# Mutating a minibinder against a pyridoxamine 5'-phosphate oxidase family protein

The target, from Yinghuangia sp. ASG 101: MACDGSPVRLPRLMEASDTEAWRLLDRTEYGHAVVTLHGFPAVRPAGHLLDHDSLVVRTALPPDLLTTAGDRPSPLAYHVHEIDPTSGNGWEVTVLGLAEPIADPRAEARYRVSLPGWTHGHYDTVLRLHPHTVTGFRLGHPLSLVPDACPVGVR

The 73-residue starting binder: MKVSEKSLREILERLREKFKENPEISPRLNKLIQLLERYRDDRDFVNTILALIFVIGGIDEKEMRELFEIVRQ

This is the structural model for those sequences.
């Protein structure tokens, strides 16, 4: 039994600040969009860039997910991570917010040139994600490089 | 479109019980549970958060389908 009630599984997750999470998003270009389609989760690879306080995302989602009558935005989760498989260190960031199409066709075209195409289906959509919540975690080996009370005794 | 208080309570209870079974994912799950409570008044956000929980491996497909059905009630 783990001494703190946690299973003996490394590495551990530590919450990152909002500021750090945004910095991690800003230095990366790729992630995954997570949506619900017809009552079921869908995950789509995507490219992103930060534009002021929003994300511009290019991904393979149906355009009608984003353009309801009257231009009402749709919820979207966007997930980015980097994990070094050798060390097990890394991080993840999830943005939850409202996605909408980009209204200005010139801006849409310029973003499309700047973002990787991830089309592996019928759709290739550029959207703006207005964030409501940004959640980040750092993934790392705990400071337990000394012997610990958990079963593994890892250094 | 809101999730009923009864449905939300049932969803949260099931997710918290899952946390007891699999504590290694507890920081992600705790945060996502907080988000469910924060966005409880918007069924579409609740569905999106549940999709996140499934995608990161917090629940399996059977559990995910049961939770989505509860949201629809």
């Amino acid at each position: 039994m783990a001494c703190d009630g946690s299973p003996v599984r490394l590495p551990r997750l530590m919450e990152a600040s909002d500021t750090e999470a945004w910095r991690l998003l800003d230095r990366t270009e790729y992630g995954h969009a997570v949506v619900t389609l017809h009552g079921f989760p869908a995950v789509r690879p995507a490219g992103h860039l930060l534009d002021h306080d929003s994300l511009v995302v290019r991904t393979a989602l149906p355009p009608d997910l984003l353009t309801t009558a009257g231009d009402r935005p749709s919820p979207l989760a966007y997930h980015v991570h980097e994990i070094d498989p050798t060390s097990g260190n890394g991080w993840e960031v999830t943005v939850l917010g409202l996605a909408e199409p980009i209204a200005d066709p010139r801006a849409e075209a310029r973003y499309r040139v700047s973002l990787p195409g991830w089309t592996h289906g019928h759709y290739d959509t550029v959207l703006r994600l207005h964030p409501h919540t940004v959640t980040g975690f750092r993934l790392g080996h705990p400071l337990s490089l000394v012997p610990d009370a958990c079963p593994v005794g890892v250094r | 479109m809101k999730v009923s208080e009864k449905s939300l309570r049932e969803i949260l209870e099931r997710l918290r019980e899952k946390f007891k079974e699999n504590p290694e994912i507890s920081p992600r799950l705790n945060k996502l549970i907080q988000l469910l409570e924060r966005y409880r008044d918007d069924r579409d956000f609740v569905n999106t958060i549940l999709a996140l929980i499934f995608v990161i491996g917090g629940i399996d497909e059977k559990e995910m389908r049961e939770l989505f059905e509860i949201v629809r009630q």

The site lay across the target's β-strands. Binder helix 2 covered target L13 and F137 and formed salt bridges with target E15 and E92. Helix 3 rested on a largely nonpolar surface around target P75 and L96, while helix 4 met target F40 and P41. All structures and binding effects here came from computation, not measurement.

Each candidate was made from the parent sequence, meaning the best design up to that point.

## T48V+A51S+I56V

Per the model, T48V+A51S+I56V probably enhanced recognition of the target. In helix 3, V48 kept threonine's contacts with target P75 and L76 and added A77. S51 stayed against target P41 and gained a hydrogen bond to target T36. Position 56 had no consistent contact either way. Removing a hydroxyl from a nonpolar patch and adding one beside a polar partner both made chemical sense, though neither was tested alone. All three mutations were carried forward.

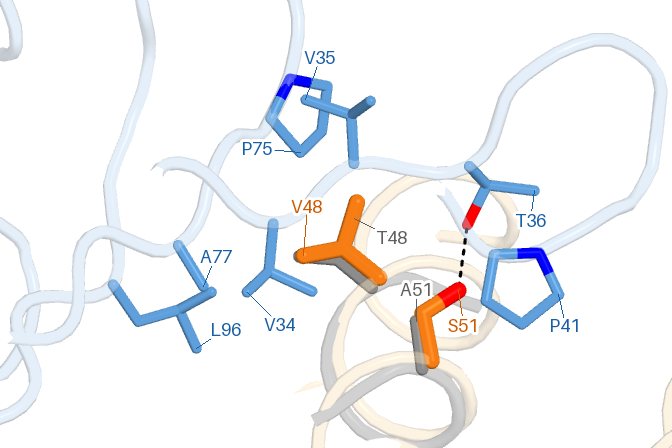
T48V+A51S near target T36, P41, P75 and A77, with old side chains gray, new ones orange and target residues blue. In every panel, a dashed line is a polar contact in that particular model; only those that persist from model to model count as bonds in the text.

## K31I+L52V+F68L

K31I+L52V+F68L was a probable impairment of predicted binding. I31 reached target F137 but gave up lysine's salt bridge to target E15. Position 52 shifted from target T94 to V34, and L68 only grazed the surface. Any of these could have contributed.

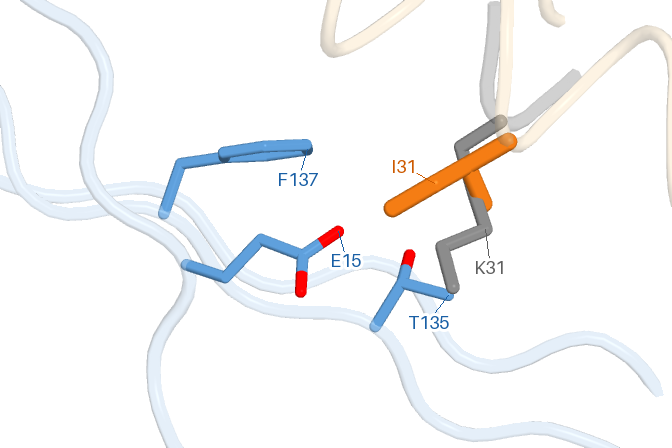
K31I beside target E15, T135 and F137.

## F68L

Checked in silico, F68L alone looked like a wash. Leucine lost the ring's contacts with target T36 and P41, suggesting that this helix 4 packing was dispensable here. The parent sequence kept F68.

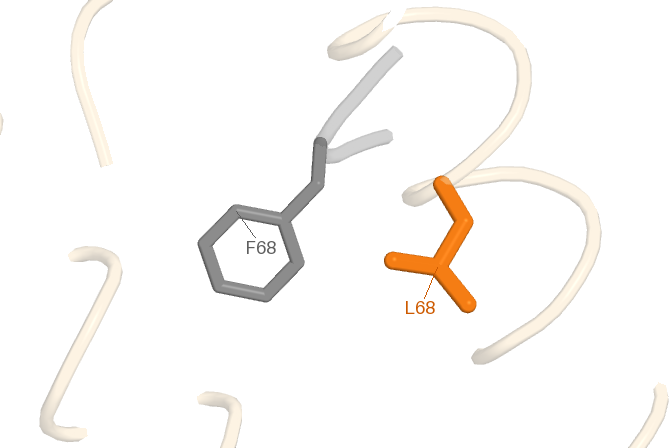
F68L, with the old binder superimposed on the new pose.

## K31G

The model indicated that K31G probably impaired recognition. Glycine lost both the salt bridge to target E15 and the contact with T135. It may also have destabilized helix 2.

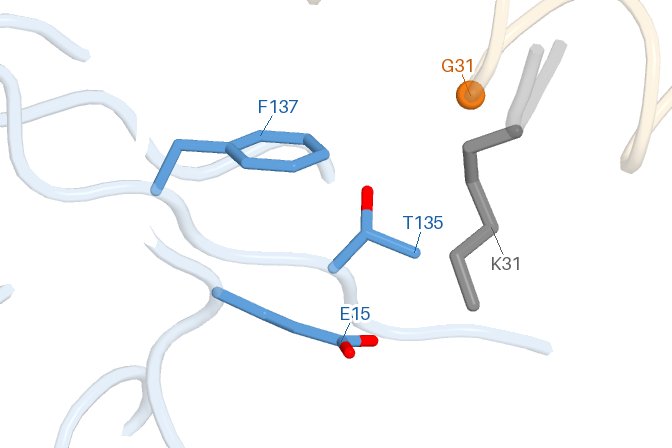
K31G near target E15, T135 and F137.

## P27W+K31H+F45Y

For P27W+K31H+F45Y, the prediction was probable impairment. Proline had covered target L13 and F137, whereas W27 merely brushed L13. H31 lost the bridge to target E15, and Y45 hydrogen-bonded to target H132 but left G97. Binder R38 also lost its bond to target T133, so the losses plausibly outweighed the gains.

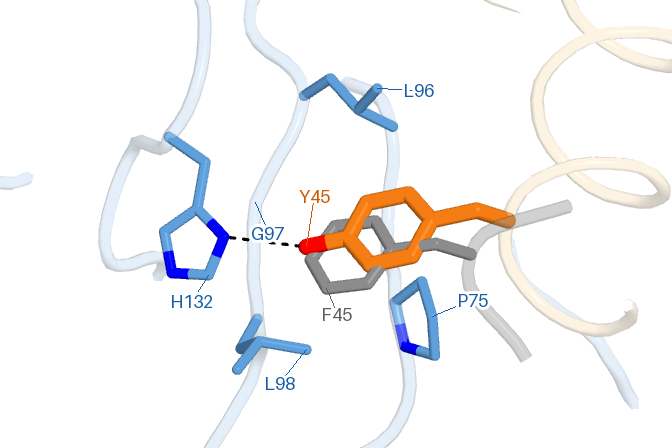
F45Y among target P75, L96, L98 and H132.

## V48H+L52Y

In silico, V48H+L52Y looked like a large downgrade. The original residues faced target P75, L76, A77 and T94. Two bulky polar rings may not have fitted beneath helix 3, but the binder could not be placed reliably enough to tell.

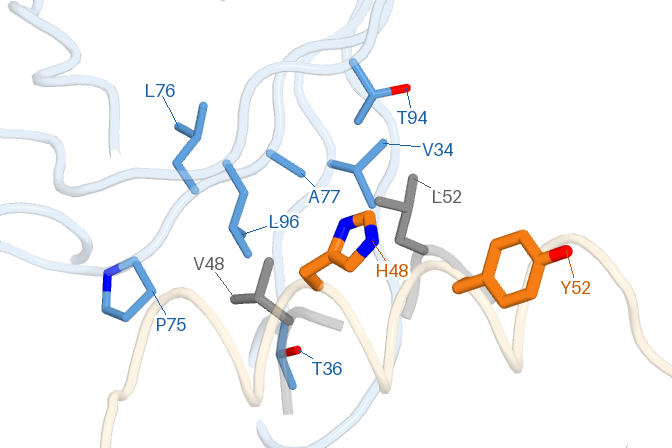
V48H+L52Y laid onto the earlier pose, near target P75, A77 and T94.

## F54V+R65K

According to the model, F54V+R65K probably enhanced recognition. The smaller V54 still touched target P41, while K65 let go of target F40. In a separate loop, binder P23 gained contacts with target L10 and R12 and a backbone-to-backbone hydrogen bond with L13. The benefit may therefore have come from subtle reseating of the binder. Both mutations entered the parent sequence.

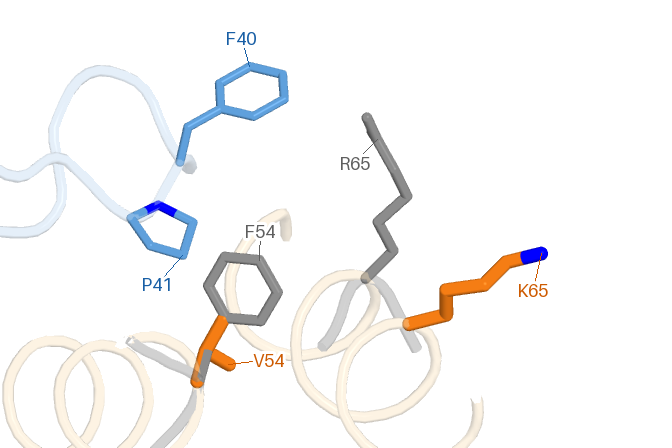
F54V+R65K beside target F40 and P41.

## P23I+P27Y+R28N

P23I+P27Y+R28N was computed as a probable impairment. I23 touched target L13 but lacked proline's backbone bond to it, and N28 reduced the salt bridge with target E92 to a neutral hydrogen bond. A new bond from Y27 to target E15 apparently did not compensate.

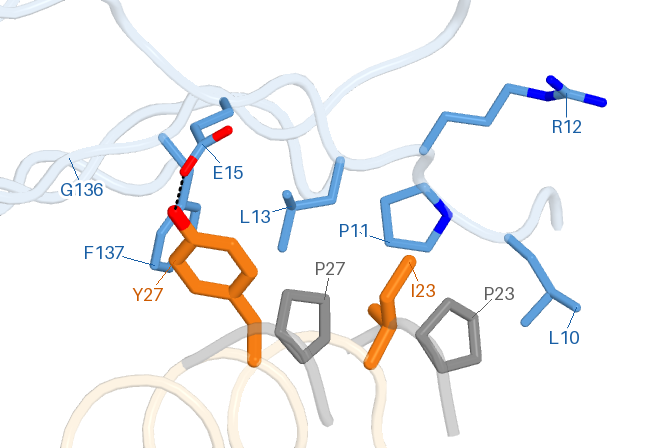
P23I+P27Y near target L10, R12, L13, E15 and F137.

## L52M+V55S

Tested computationally, L52M+V55S looked like a major downgrade. L52 and V55 had covered target V34, V43, A77 and T94, and no trustworthy pose emerged after the change. A flexible methionine and a small polar serine may have matched that patch poorly.

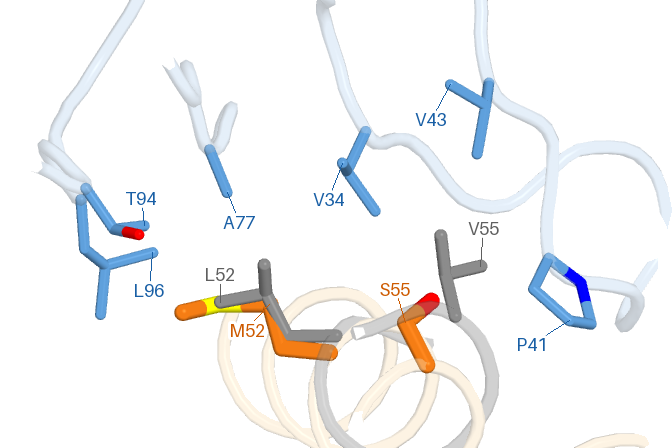
L52M+V55S near target V34, V43, A77 and T94.

## D44F+F45S

Per the model, D44F+F45S probably impaired recognition severely. D44 had paired with target R72, and F45 had spanned target P75, L96, G97, L98 and H132. The candidate's placement was uncertain, plausibly because it removed a charge pair and a broad aromatic contact together.

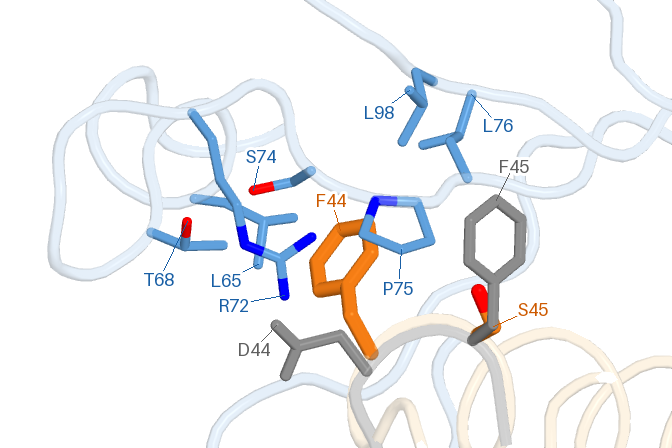
D44F+F45S laid onto the earlier pose, near target R72, P75 and L98.

## V48E+I49L

V48E+I49L came out as a probable large impairment of predicted binding. The binder adopted a different pose, with E48 leaving target L76 and A77 and pairing with target R72. L49 retained target L96 and added P75. The cost of burying a carboxylate in valine's nonpolar seat may have forced the move.

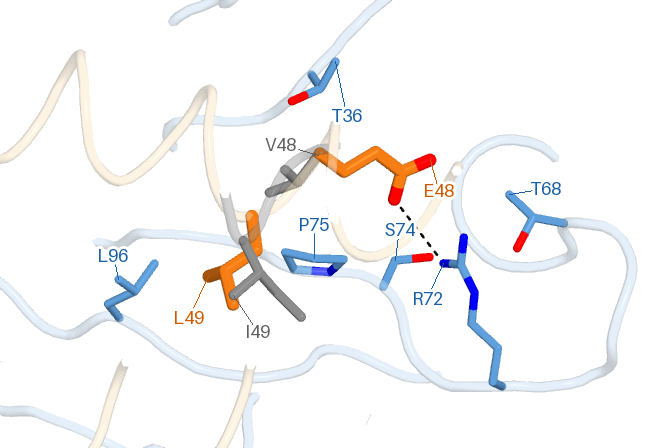
V48E+I49L near target R72, P75 and L96, with the old binder superimposed on the new pose.

## N22D+E24I

Checked in silico, N22D+E24I looked about even with the parent sequence and was not kept. Loop position 22 made no lasting contact before or after. I24 added target L13 and L139 to the existing P11 contact, but binder P23 and R28 each lost some packing, perhaps cancelling the gain.

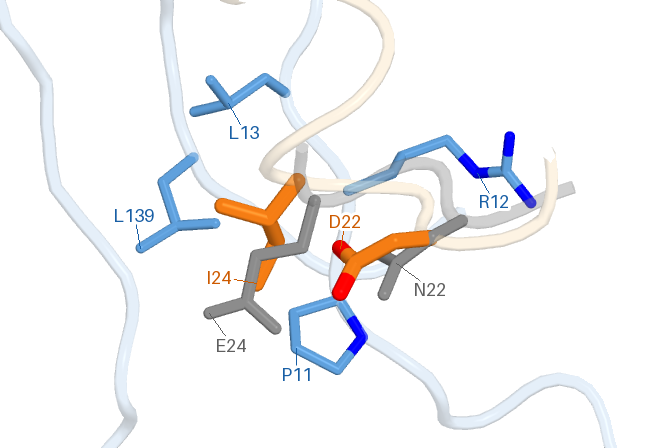
N22D+E24I near target P11, L13 and L139.

## R28H

The model suggested that R28H greatly impaired recognition. Histidine still lay against target L13 and F137, but offered target E92 a hydrogen bond in place of a salt bridge. Binder P23 also lost its contacts. Arginine's reach and charge probably secured this end of the interface.

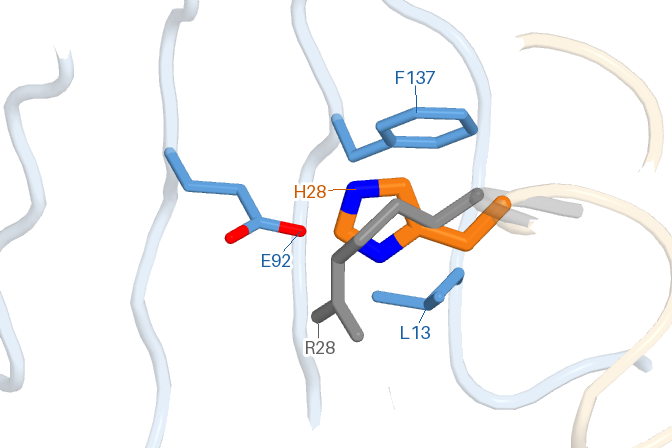
R28H beside target L13, E92 and F137.

## L52T

For L52T, the computed verdict was probable impairment. Threonine scarcely reached target V34, A77 and T94, where leucine had sat snugly, and binder P23 again disengaged. This patch seemed to need a longer nonpolar side chain.

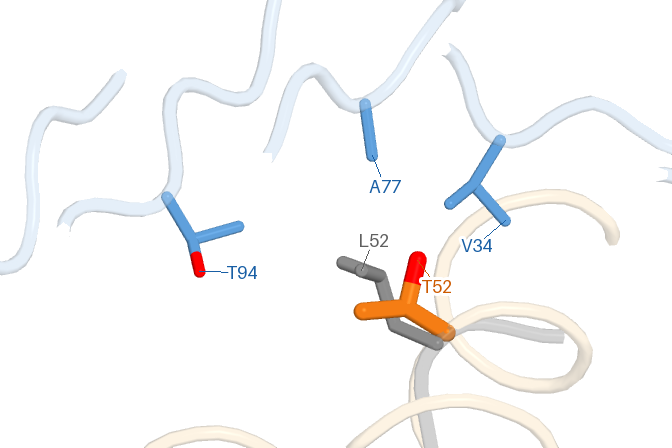
L52T facing target V34, A77 and T94.

## P27E+V71A+R72K

In silico, P27E+V71A+R72K looked like a steep downgrade. E27 lost target F137 and put a charge beside the nonpolar target L13. At the binder's C-terminus, A71 and K72 gave up contacts with target G39, F40 and P41. Binder P23 let go too, so the damage could not be assigned to one mutation.

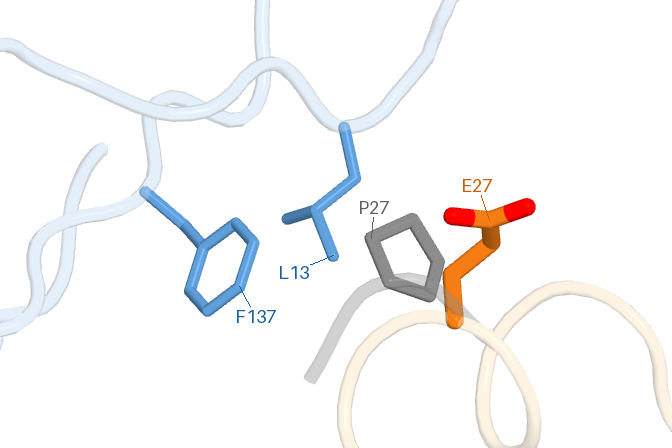
P27E beside target L13 and F137.

## P23Y+D44I+N47K

By the model's estimate, P23Y+D44I+N47K probably impaired recognition sharply. P23 and N47 had hydrogen-bonded to target L13 and T36, respectively, and D44 had paired with target R72. Removing an acid and adding a lysine near that arginine may have been unfavorable, but there was no dependable pose to inspect.

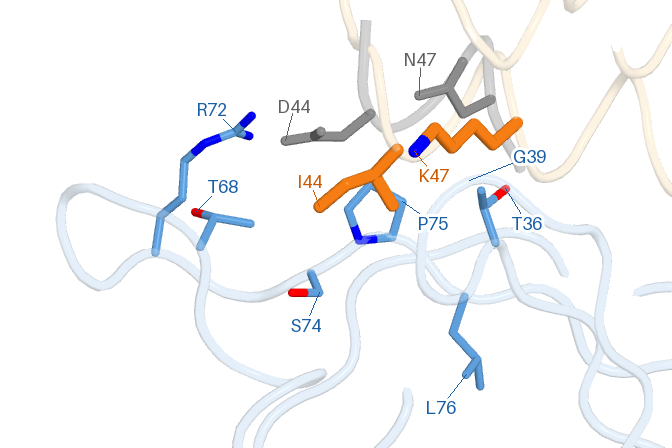
D44I+N47K laid onto the earlier pose, near target T36, R72 and P75.

## D60P

D60P was a probable improvement in predicted binding and was carried forward. Neither residue steadily touched the target, so contacts did not explain the result. Proline may have stiffened the loop between helices 3 and 4.

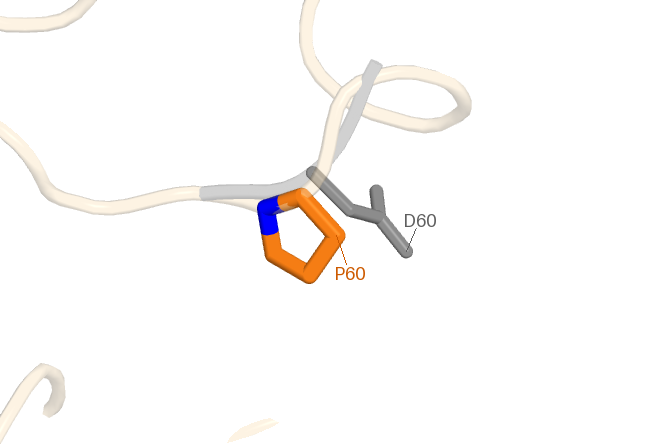
D60P, with no target residue close enough to draw.

## R9Q+D44A+F68M

Checked computationally, R9Q+D44A+F68M looked like a downgrade. Position 9, in helix 1, remained outside the interface. A44 kept target P75 but lost the bridge to target R72, M68 left target F40 and P41, and binder P23 detached. Since F68L had been tolerated earlier, the lost charge pair was a reasonable but unproven suspect.

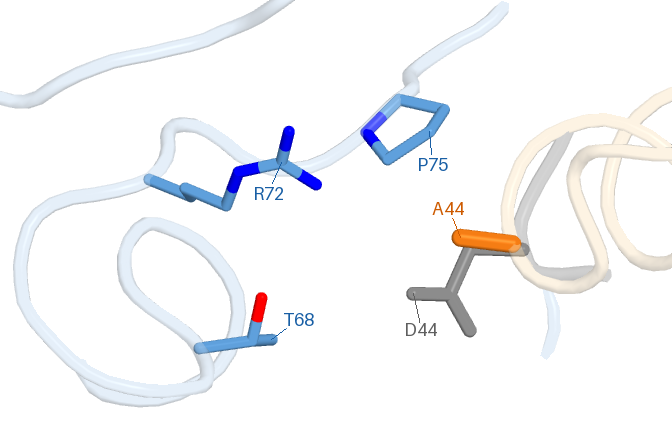
D44A near target T68, R72 and P75.

## The final design and what the target wants

The best design carried T48V+A51S+F54V+I56V+D60P+R65K. It had a confidently modelled interface and was predicted to bind far better than the start.

Its sequence: MKVSEKSLREILERLREKFKENPEISPRLNKLIQLLERYRDDRDFVNVILSLIVVVGGIPEKEMKELFEIVRQ

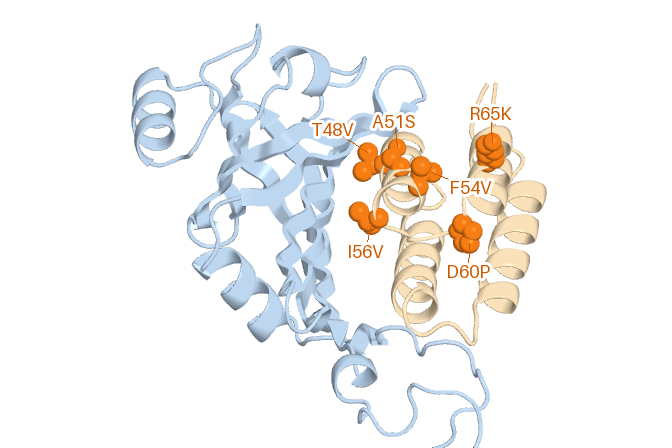
The final complex, with the target pale blue, the binder pale orange and mutated side chains as orange spheres.

The predictions favored a close-fitting nonpolar face on helix 3: F45 over target P75 and L96, a compact V48 by target A77, and L52 and V55 around target V34. At its edge, the small S51 offered a hydroxyl to target T36.

Around that core they favored complementary charges, with binder R28 against target E92, binder K31 against target E15, and binder D44 against target R72. Binder prolines remained at 23 and 27 beside target L13, and another was preferred at 60, away from the interface. Single mutations supported R28, K31, L52 and P60; the other preferences rested on combined changes.

The predictions argued against bulky or charged residues at 48, small polar ones at 45, 52 or 55, and trading salt bridges for neutral contacts. Extra packing at the rim did not by itself improve predicted binding.